# Designing a minibinder for a putative zinc ribbon domain protein

Target sequence: MDEMDDLPVCQSCGMPLEDDEMKGTNKDGSRSDDYCFYCFADGAFTRKMTLEEMIQSNIRFLDEWIRSTGIEMTEEEAIEQLREYLPTLKRWKS

Starting binder sequence: NKLRRRLFKLFFQILMLFQWLEFLAEKLKKKSKKGSKKGIKKMIKLKNKMKKYYNKSKRIYKKLYRSEKEENLFKQ

Modelled complex:
């Protein structure tokens, strides 16, 4: 728990890079220090999308989040939070 | 505040885990039996991570909800 708070996170999807297995791959096969294996393979992002597309892709699962946690959040609140957070990650900066 | 930032970080991480699971499930439908074994292990790992994040989110929300009830007394 505490070690996960200190771990670097994927600069595309925010997931902790817990070990080399979770890291993506550069074109030469080496591990990425910035991106996870799901987001980044062979030196490129596995899914090309705009910031808006990433936000909308996340919103598709908002109802499931609410159902699973019992925590309520409107779509407007979720979009606002995503617009604030995502640009702090390298992939989504301007 | 610090607790709200942690809850939202978990919120985003859980939503991304749903997308990872969805994508892996689609890829497994296209693979042979041999190729799906490694993919199933990845899906189990992601589901376990999601359960941890759900539980952590609920704990943090309970702390925030308690604090918000105290603040609402001032708004009355």
């Amino acid at each position: 728990m505490d070690e996960m708070d200190d771990l670097p996170v994927c600069q595309s999807c925010g997931m902790p890079l817990e070990d080399d297995e979770m890291k993506g791959t550069n074109k030469d096969g080496s591990r990425s220090d910035d991106y996870c294996f799901y987001c980044f393979a062979d030196g490129a992002f596995t899914r090309k999308m705009t910031l808006e597309e990433m936000i909308q892709s996340n919103i598709r699962f908002l109802d499931e989040w609410i159902r699973s946690t019992g925590i309520e959040m409107t779509e407007e609140e979720a979009i606002e939070q995503l617009r604030e957070y995502l640009p702090t990650l390298k992939r989504w900066k301007s | 505040n610090k607790l709200r930032r942690r809850l939202f970080k978990l919120f985003f991480q859980i939503l991304m885990l749903f997308q990872w699971l969805e994508f892996l499930a689609e890829k497994l439908k296209k693979k042979s039996k041999k190729g799906s074994k490694k993919g199933i292990k990845k899906m189990i790992k992601l589901k376990n991570k999601m359960k941890k994040y759900y539980n952590k989110s609920k704990r943090i929300y309970k702390k925030l909800y308690r604090s918000e009830k105290e603040e609402n007394l001032f708004k009355q």

All structures and outcomes here are computed predictions, and none has been tested by experiment.

## Round 1: K9R

How should the binder variant K9R rank against the working design, initially the starting sequence, in predicted binding?

Prediction: About level, so the change is not kept. Lysine only grazes target V9, and arginine only grazes target M4. Both are long and positively charged, and neither engages much.

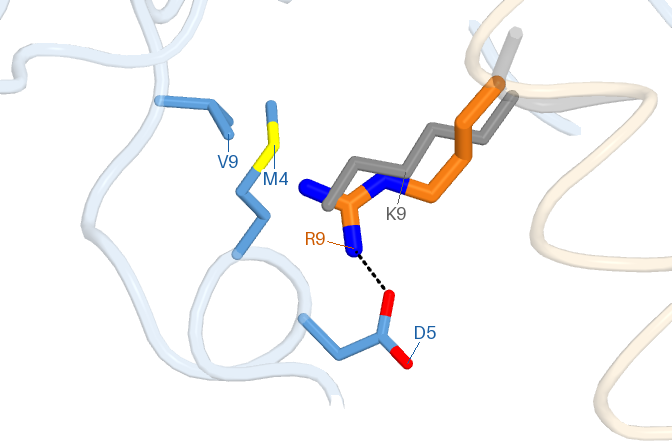
K9R near target M4, D5 and V9, with the old side chain gray, the new one orange and target residues blue. The close-ups each come from a single predicted structure, whose polar contacts are dashed; the text goes by what most predictions agree on, which may be fewer bonds.

## Round 2: W20I+K56M+L64Y

Where does W20I+K56M+L64Y land relative to the working design?

Prediction: Above it, and all three changes carry forward. In binder helix 1, W20 rests against target Y38, whereas the smaller, branched I20 also reaches target M15 and F37. Binder M16 and L24 newly touch this hydrophobic patch too.

In helix 2, position 56 makes only glancing contact and position 64 nothing lasting. A snugger fit around I20 is a plausible cause, but no change is tested alone.

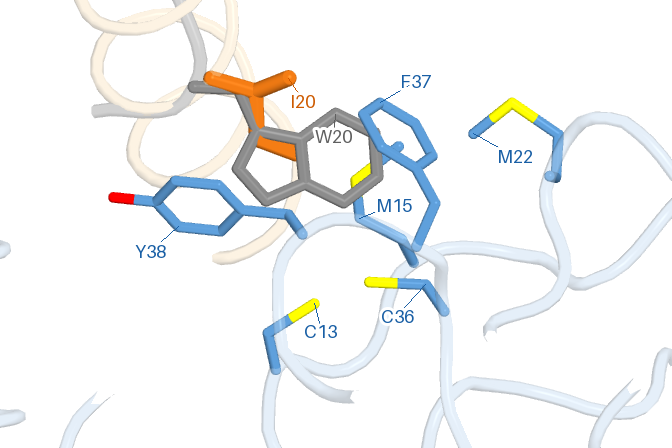
W20I beside target M15, F37 and Y38.

## Round 3: F11V+K42L+Y53I

Assume F11V+K42L+Y53I is introduced. Is binding predicted to drop?

Prediction: No, it stays roughly level, and the working design stands. Valine at binder position 11 keeps target W65 and M73 but loses L62, A78 and L82. Binder L42 meets target E21 and F37 just as lysine does, and I53 gives up a faint contact. The contacts do not explain why the lost packing costs so little.

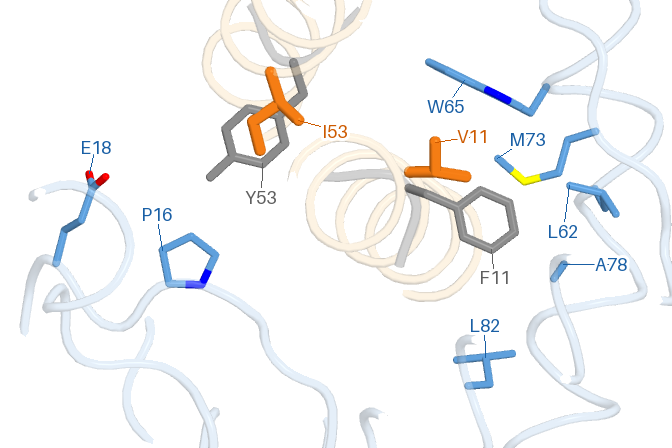
F11V and Y53I, with target P16, E18, L62, W65, M73, A78 and L82.

## Round 4: K49F

Does K49F do anything to predicted binding?

Prediction: Yes, it strengthens it, and the change is kept. The lysine in binder helix 2 forms a salt bridge with target E18, while phenylalanine lies against both P16 and E18. Nearby, binder L46 gains target M15 and binder Y53 gains target M4. Covering this surface with a ring is probably worth more than an ion pair that competes with water.

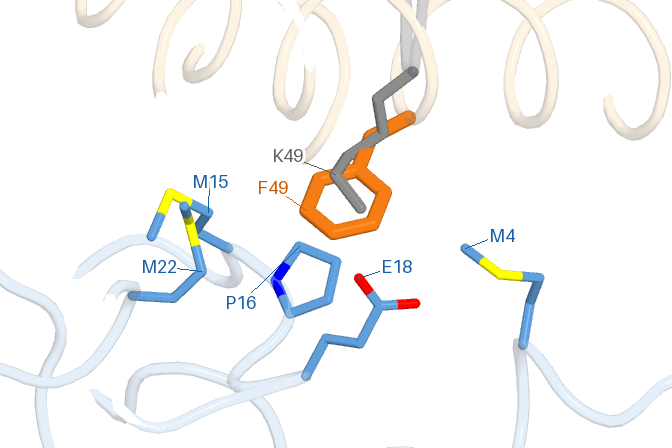
K49F beside target M4, P16 and E18.

## Round 5: I14R+N72R

Is it true that I14R+N72R leaves predicted binding unaffected?

Prediction: No, binding drops sharply, and the pair is discarded. Binder I14, in helix 1, sits against target W65. Arginine abandons that contact for a hydrogen bond to target S68, and binder K58 loses target T69.

Binder position 72 has no lasting contact either way. Replacing hydrophobic packing with a charge is the likelier cause, though the changes are not separated.

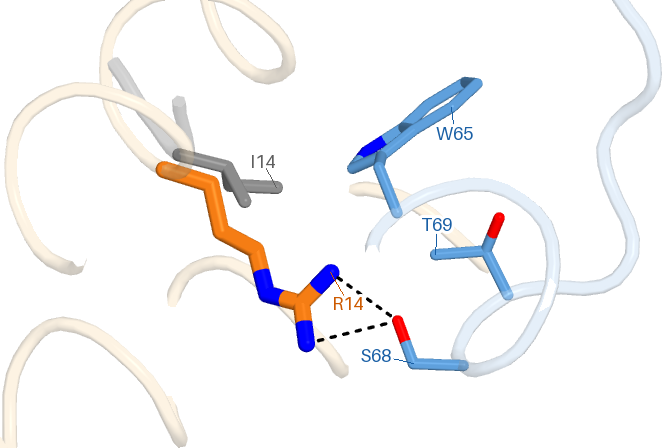
I14R near target W65, S68 and T69.

## Round 6: Q13E+N72H+K75Q

Is Q13E+N72H+K75Q expected to raise binding?

Prediction: No, it lowers it greatly, and the working design stays. Binder Q13 hydrogen-bonds to the backbone of target G14. Glutamate still touches G14 but loses the bond, perhaps because it cannot donate a hydrogen as an amide can.

Binder positions 72 and 75 make no steady target contact. Still, this round and the previous one both replace N72, so an indirect effect there remains possible.

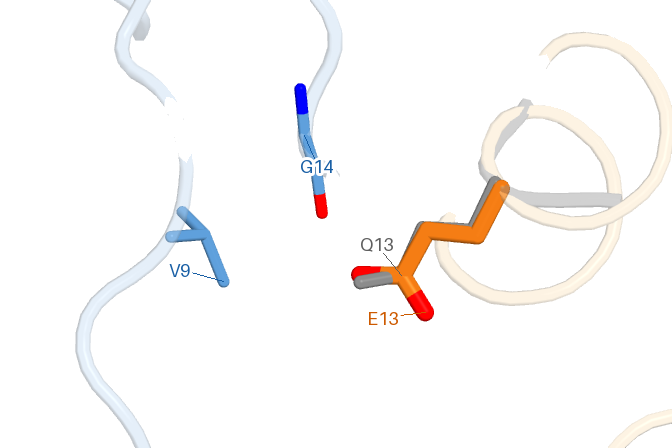
Q13E near target V9 and G14.

## Round 7: F8Q

How should F8Q rank against the working design in predicted binding?

Prediction: Above it, so Q8 carries forward. Phenylalanine in binder helix 1 contacts target M73 and Q81. Glutamine lets go of M73, hydrogen-bonds to target Q81 and E84, and lies against Q81 and Y85. Binder R5 also settles onto target Y85. This polar face of a target helix seems better matched by an amide than by a nonpolar ring.

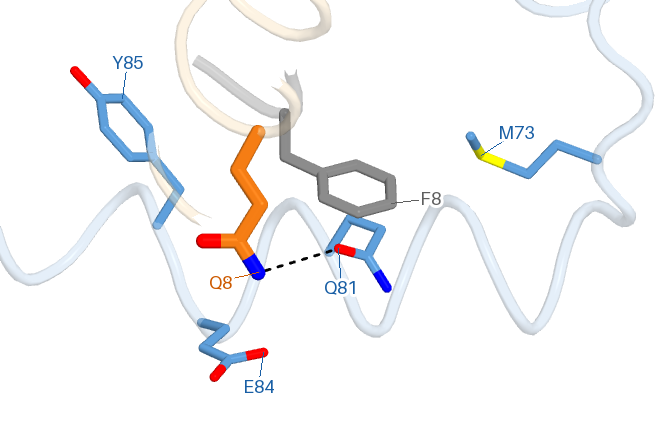
F8Q among target M73, Q81, E84 and Y85.

## Round 8: Q19E

Where does Q19E land relative to the working design?

Prediction: On par, and it is not adopted. Binder Q19 hydrogen-bonds to both the side chain and backbone of target S57. Glutamate loses the backbone bond but adds a hydrogen bond to target Y38 and salt bridges with target R47 and R60. The cost of stripping water from charged groups may cancel these gains.

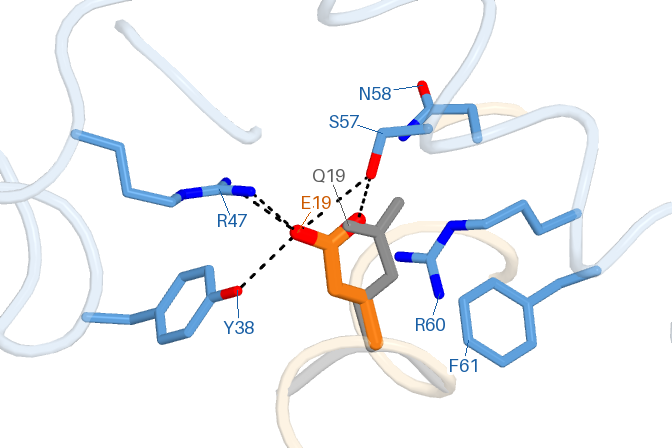
Q19E among target Y38, R47, S57, R60 and F61.

## Round 9: Y61P

If Y61P is introduced, is binding predicted to drop?

Prediction: Yes, it drops, so tyrosine stays. Binder Y61 leans on target I71, and proline loses that contact. The salt bridge from binder R59 to target D2 also disappears. Proline lacks the backbone NH that a helix relies on, so distortion of helix 2 may add to the loss.

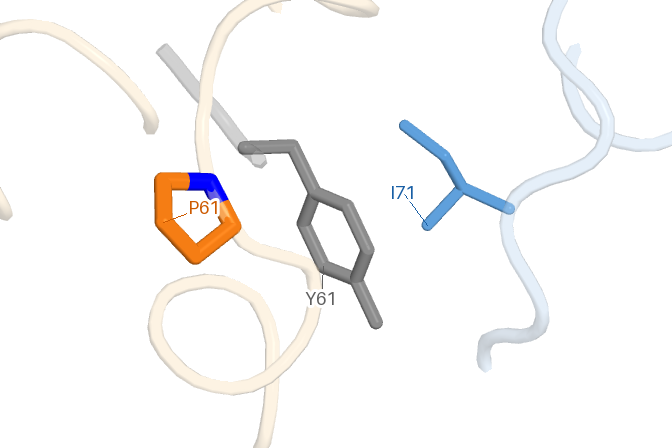
Y61P beside target I71.

## Round 10: E22D

Does E22D have any effect on predicted binding?

Prediction: Not really, and the working design is unchanged. Binder E22 forms a salt bridge with target R60, while the shorter aspartate touches target F61 instead. The bridge appears dispensable, although new packing by binder F12 and F18 could mask its loss.

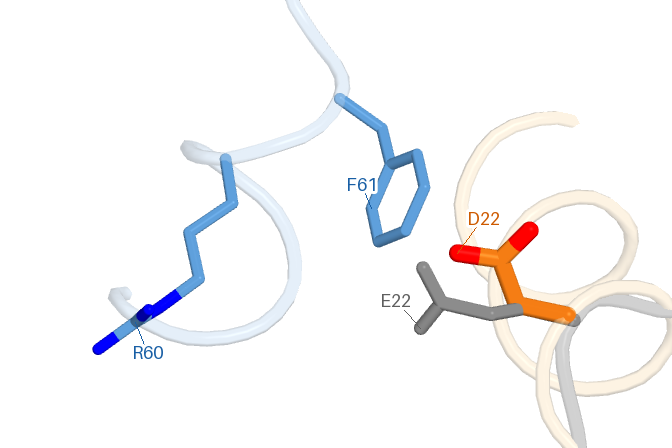
E22D near target R60 and F61.

## Round 11: L15F+I20M

Is it true that L15F+I20M leaves predicted binding unaffected?

Prediction: No, binding falls, and neither change is kept. Binder L15 nestles among target N58, F61, W65 and L82, and phenylalanine keeps these while adding L62. Binder M20 retains target M15 and Y38 but trades F37 for C13.

The larger ring may crowd its pocket, or flexible methionine may fit less well than isoleucine. The contacts cannot settle which.

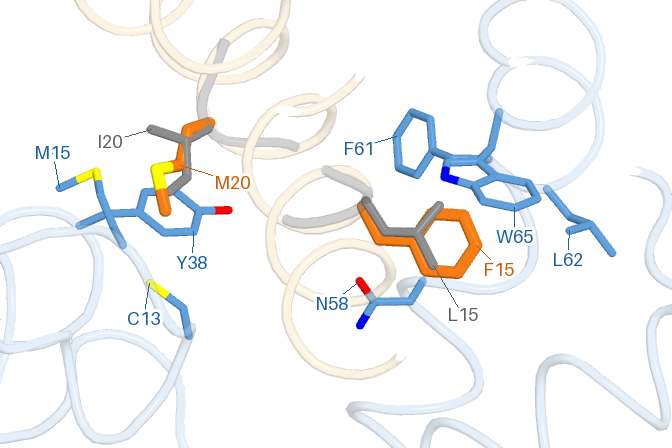
L15F and I20M, with target C13, M15, Y38, N58, F61, L62 and W65.

## Round 12: Q13Y+M16Q+K58T

Is Q13Y+M16Q+K58T expected to raise binding?

Prediction: No, it lowers it, and the set is dropped. Binder Y13 spreads over target G14, M15 and P16 but, like glutamate earlier, loses the G14 backbone bond. Binder Q16 gains a hydrogen bond to target N58 while giving up methionine's packing on target Y38 and M54. Binder T58 loses target T69. Any of these losses could contribute.

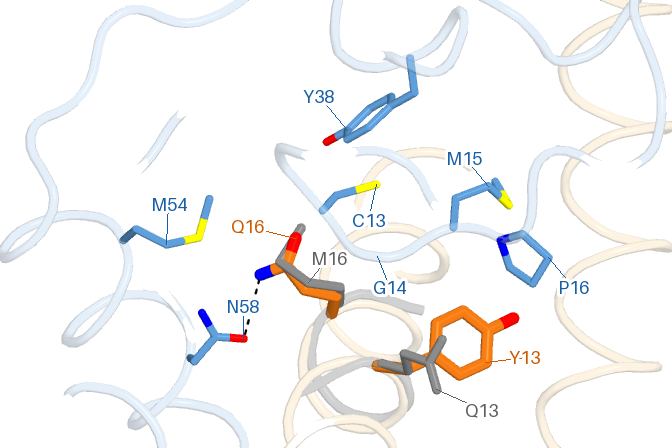
M16Q and Q13Y, with target G14, M15, P16, Y38, M54 and N58.

## Round 13: F49Y+S57T

How should F49Y+S57T rank against the working design in predicted binding?

Prediction: Above it, and both changes are kept. Binder Y49 preserves the ring's packing on target M4, P16 and E18, and its hydroxyl adds a hydrogen bond to E18. Binder S57 brushes target I71, while threonine also brushes W65 and T69. The added bond is the more obvious explanation, but threonine may share the credit.

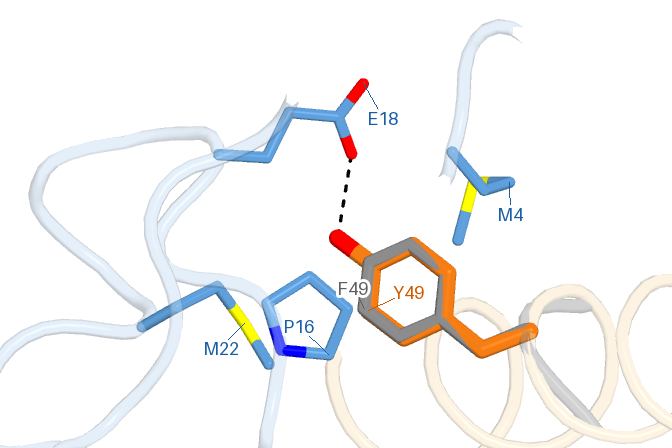
F49Y beside target M4, P16 and E18.

## Round 14: Q19E

Where does Q19E land relative to the updated working design?

Prediction: On par again, so glutamine remains. As before, glutamate exchanges the bond to the backbone of target S57 for links to target Y38, R47 and R60. A richer polar network need not mean stronger predicted binding.

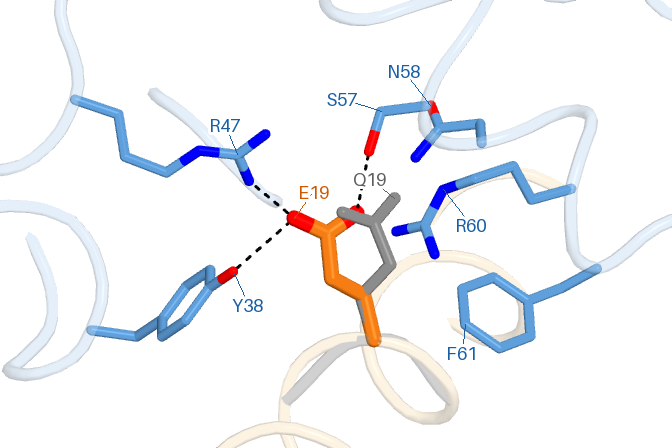
Q19E with target Y38, R47, S57, R60 and F61.

## Round 15: L15K+F23L+K58F

Suppose L15K+F23L+K58F is introduced. Is binding predicted to drop?

Prediction: Yes, steeply, and the variant is set aside. It has no reliably modelled placement on the target, so its contacts are unknown. In the working design, binder L15 fills the pocket by target F61, W65 and L82, binder F23 touches target Y38, and binder K58 touches target T69. Putting a charge into that largely hydrophobic pocket is the leading suspect, though it is not isolated.

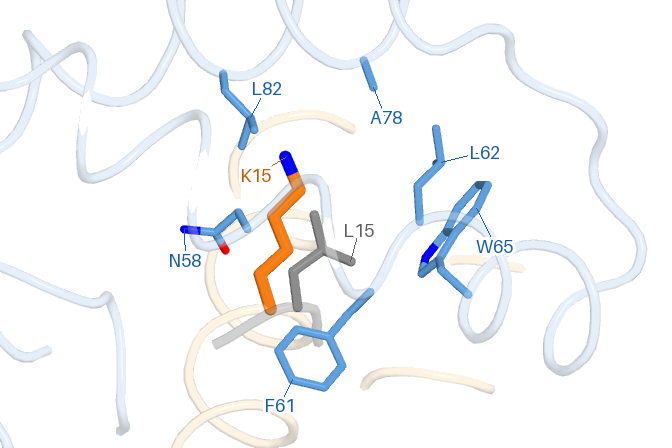
L15K, with the variant laid onto the earlier design's pose, among target N58, F61, L62, W65 and L82.

## Round 16: F23Y

Does F23Y do anything to predicted binding?

Prediction: Not appreciably, so phenylalanine stays. Either ring at this helix 1 position rests against target Y38, and the added hydroxyl finds no steady partner on the target.

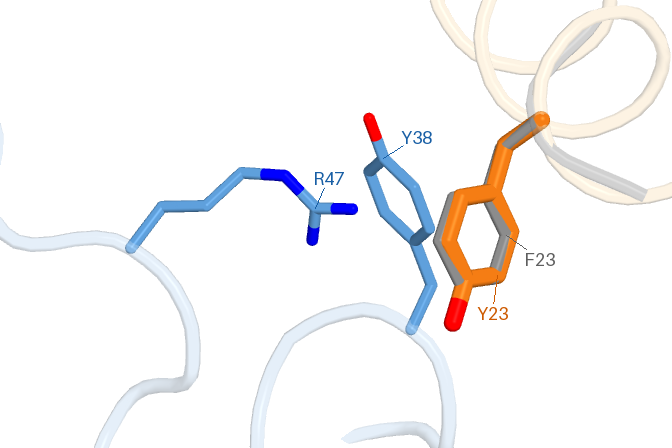
F23Y near target Y38 and R47.

## The final design

The best design comes from round 13 and differs from the start by F8Q+W20I+K49Y+K56M+S57T+L64Y. It ranks far above the start in predicted binding, and its interface is modelled with confidence.

Final binder sequence: NKLRRRLQKLFFQILMLFQILEFLAEKLKKKSKKGSKKGIKKMIKLKNYMKKYYNMTKRIYKKYYRSEKEENLFKQ

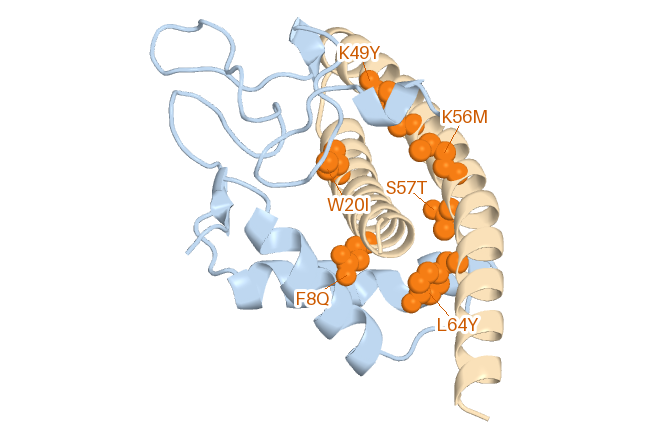
The final complex, with the target pale blue, the binder pale orange and side chains that differ from the start as orange spheres.

## What this target wants from a binder

The predictions favor a mostly hydrophobic face on binder helix 1. Binder F11, F12, I14 and L15 cover the region around target F61, W65 and L82, while binder M16, I20, F23 and L24 cover the patch around target M15, F37 and Y38. Position 11 tolerates valine in the one combination tried.

Around that core, they favor glutamine at binder position 8, facing target Q81 and E84, and at 13, bonding to the target G14 backbone. Position 19 accepts glutamine or glutamate. Helix 2 does best with an aromatic ring at 49 over target P16 and E18, tyrosine in the best design, and with Y61 against target I71.

The predictions argue against proline at binder position 61. From combined changes, they also caution against positive charge at 14 or 15, extra bulk at 15, a polar residue at 16, and replacing Q13 or possibly N72. Conservative swaps at 9, 22 and 23 make little predicted difference, and added salt bridges alone offer no reliable gain.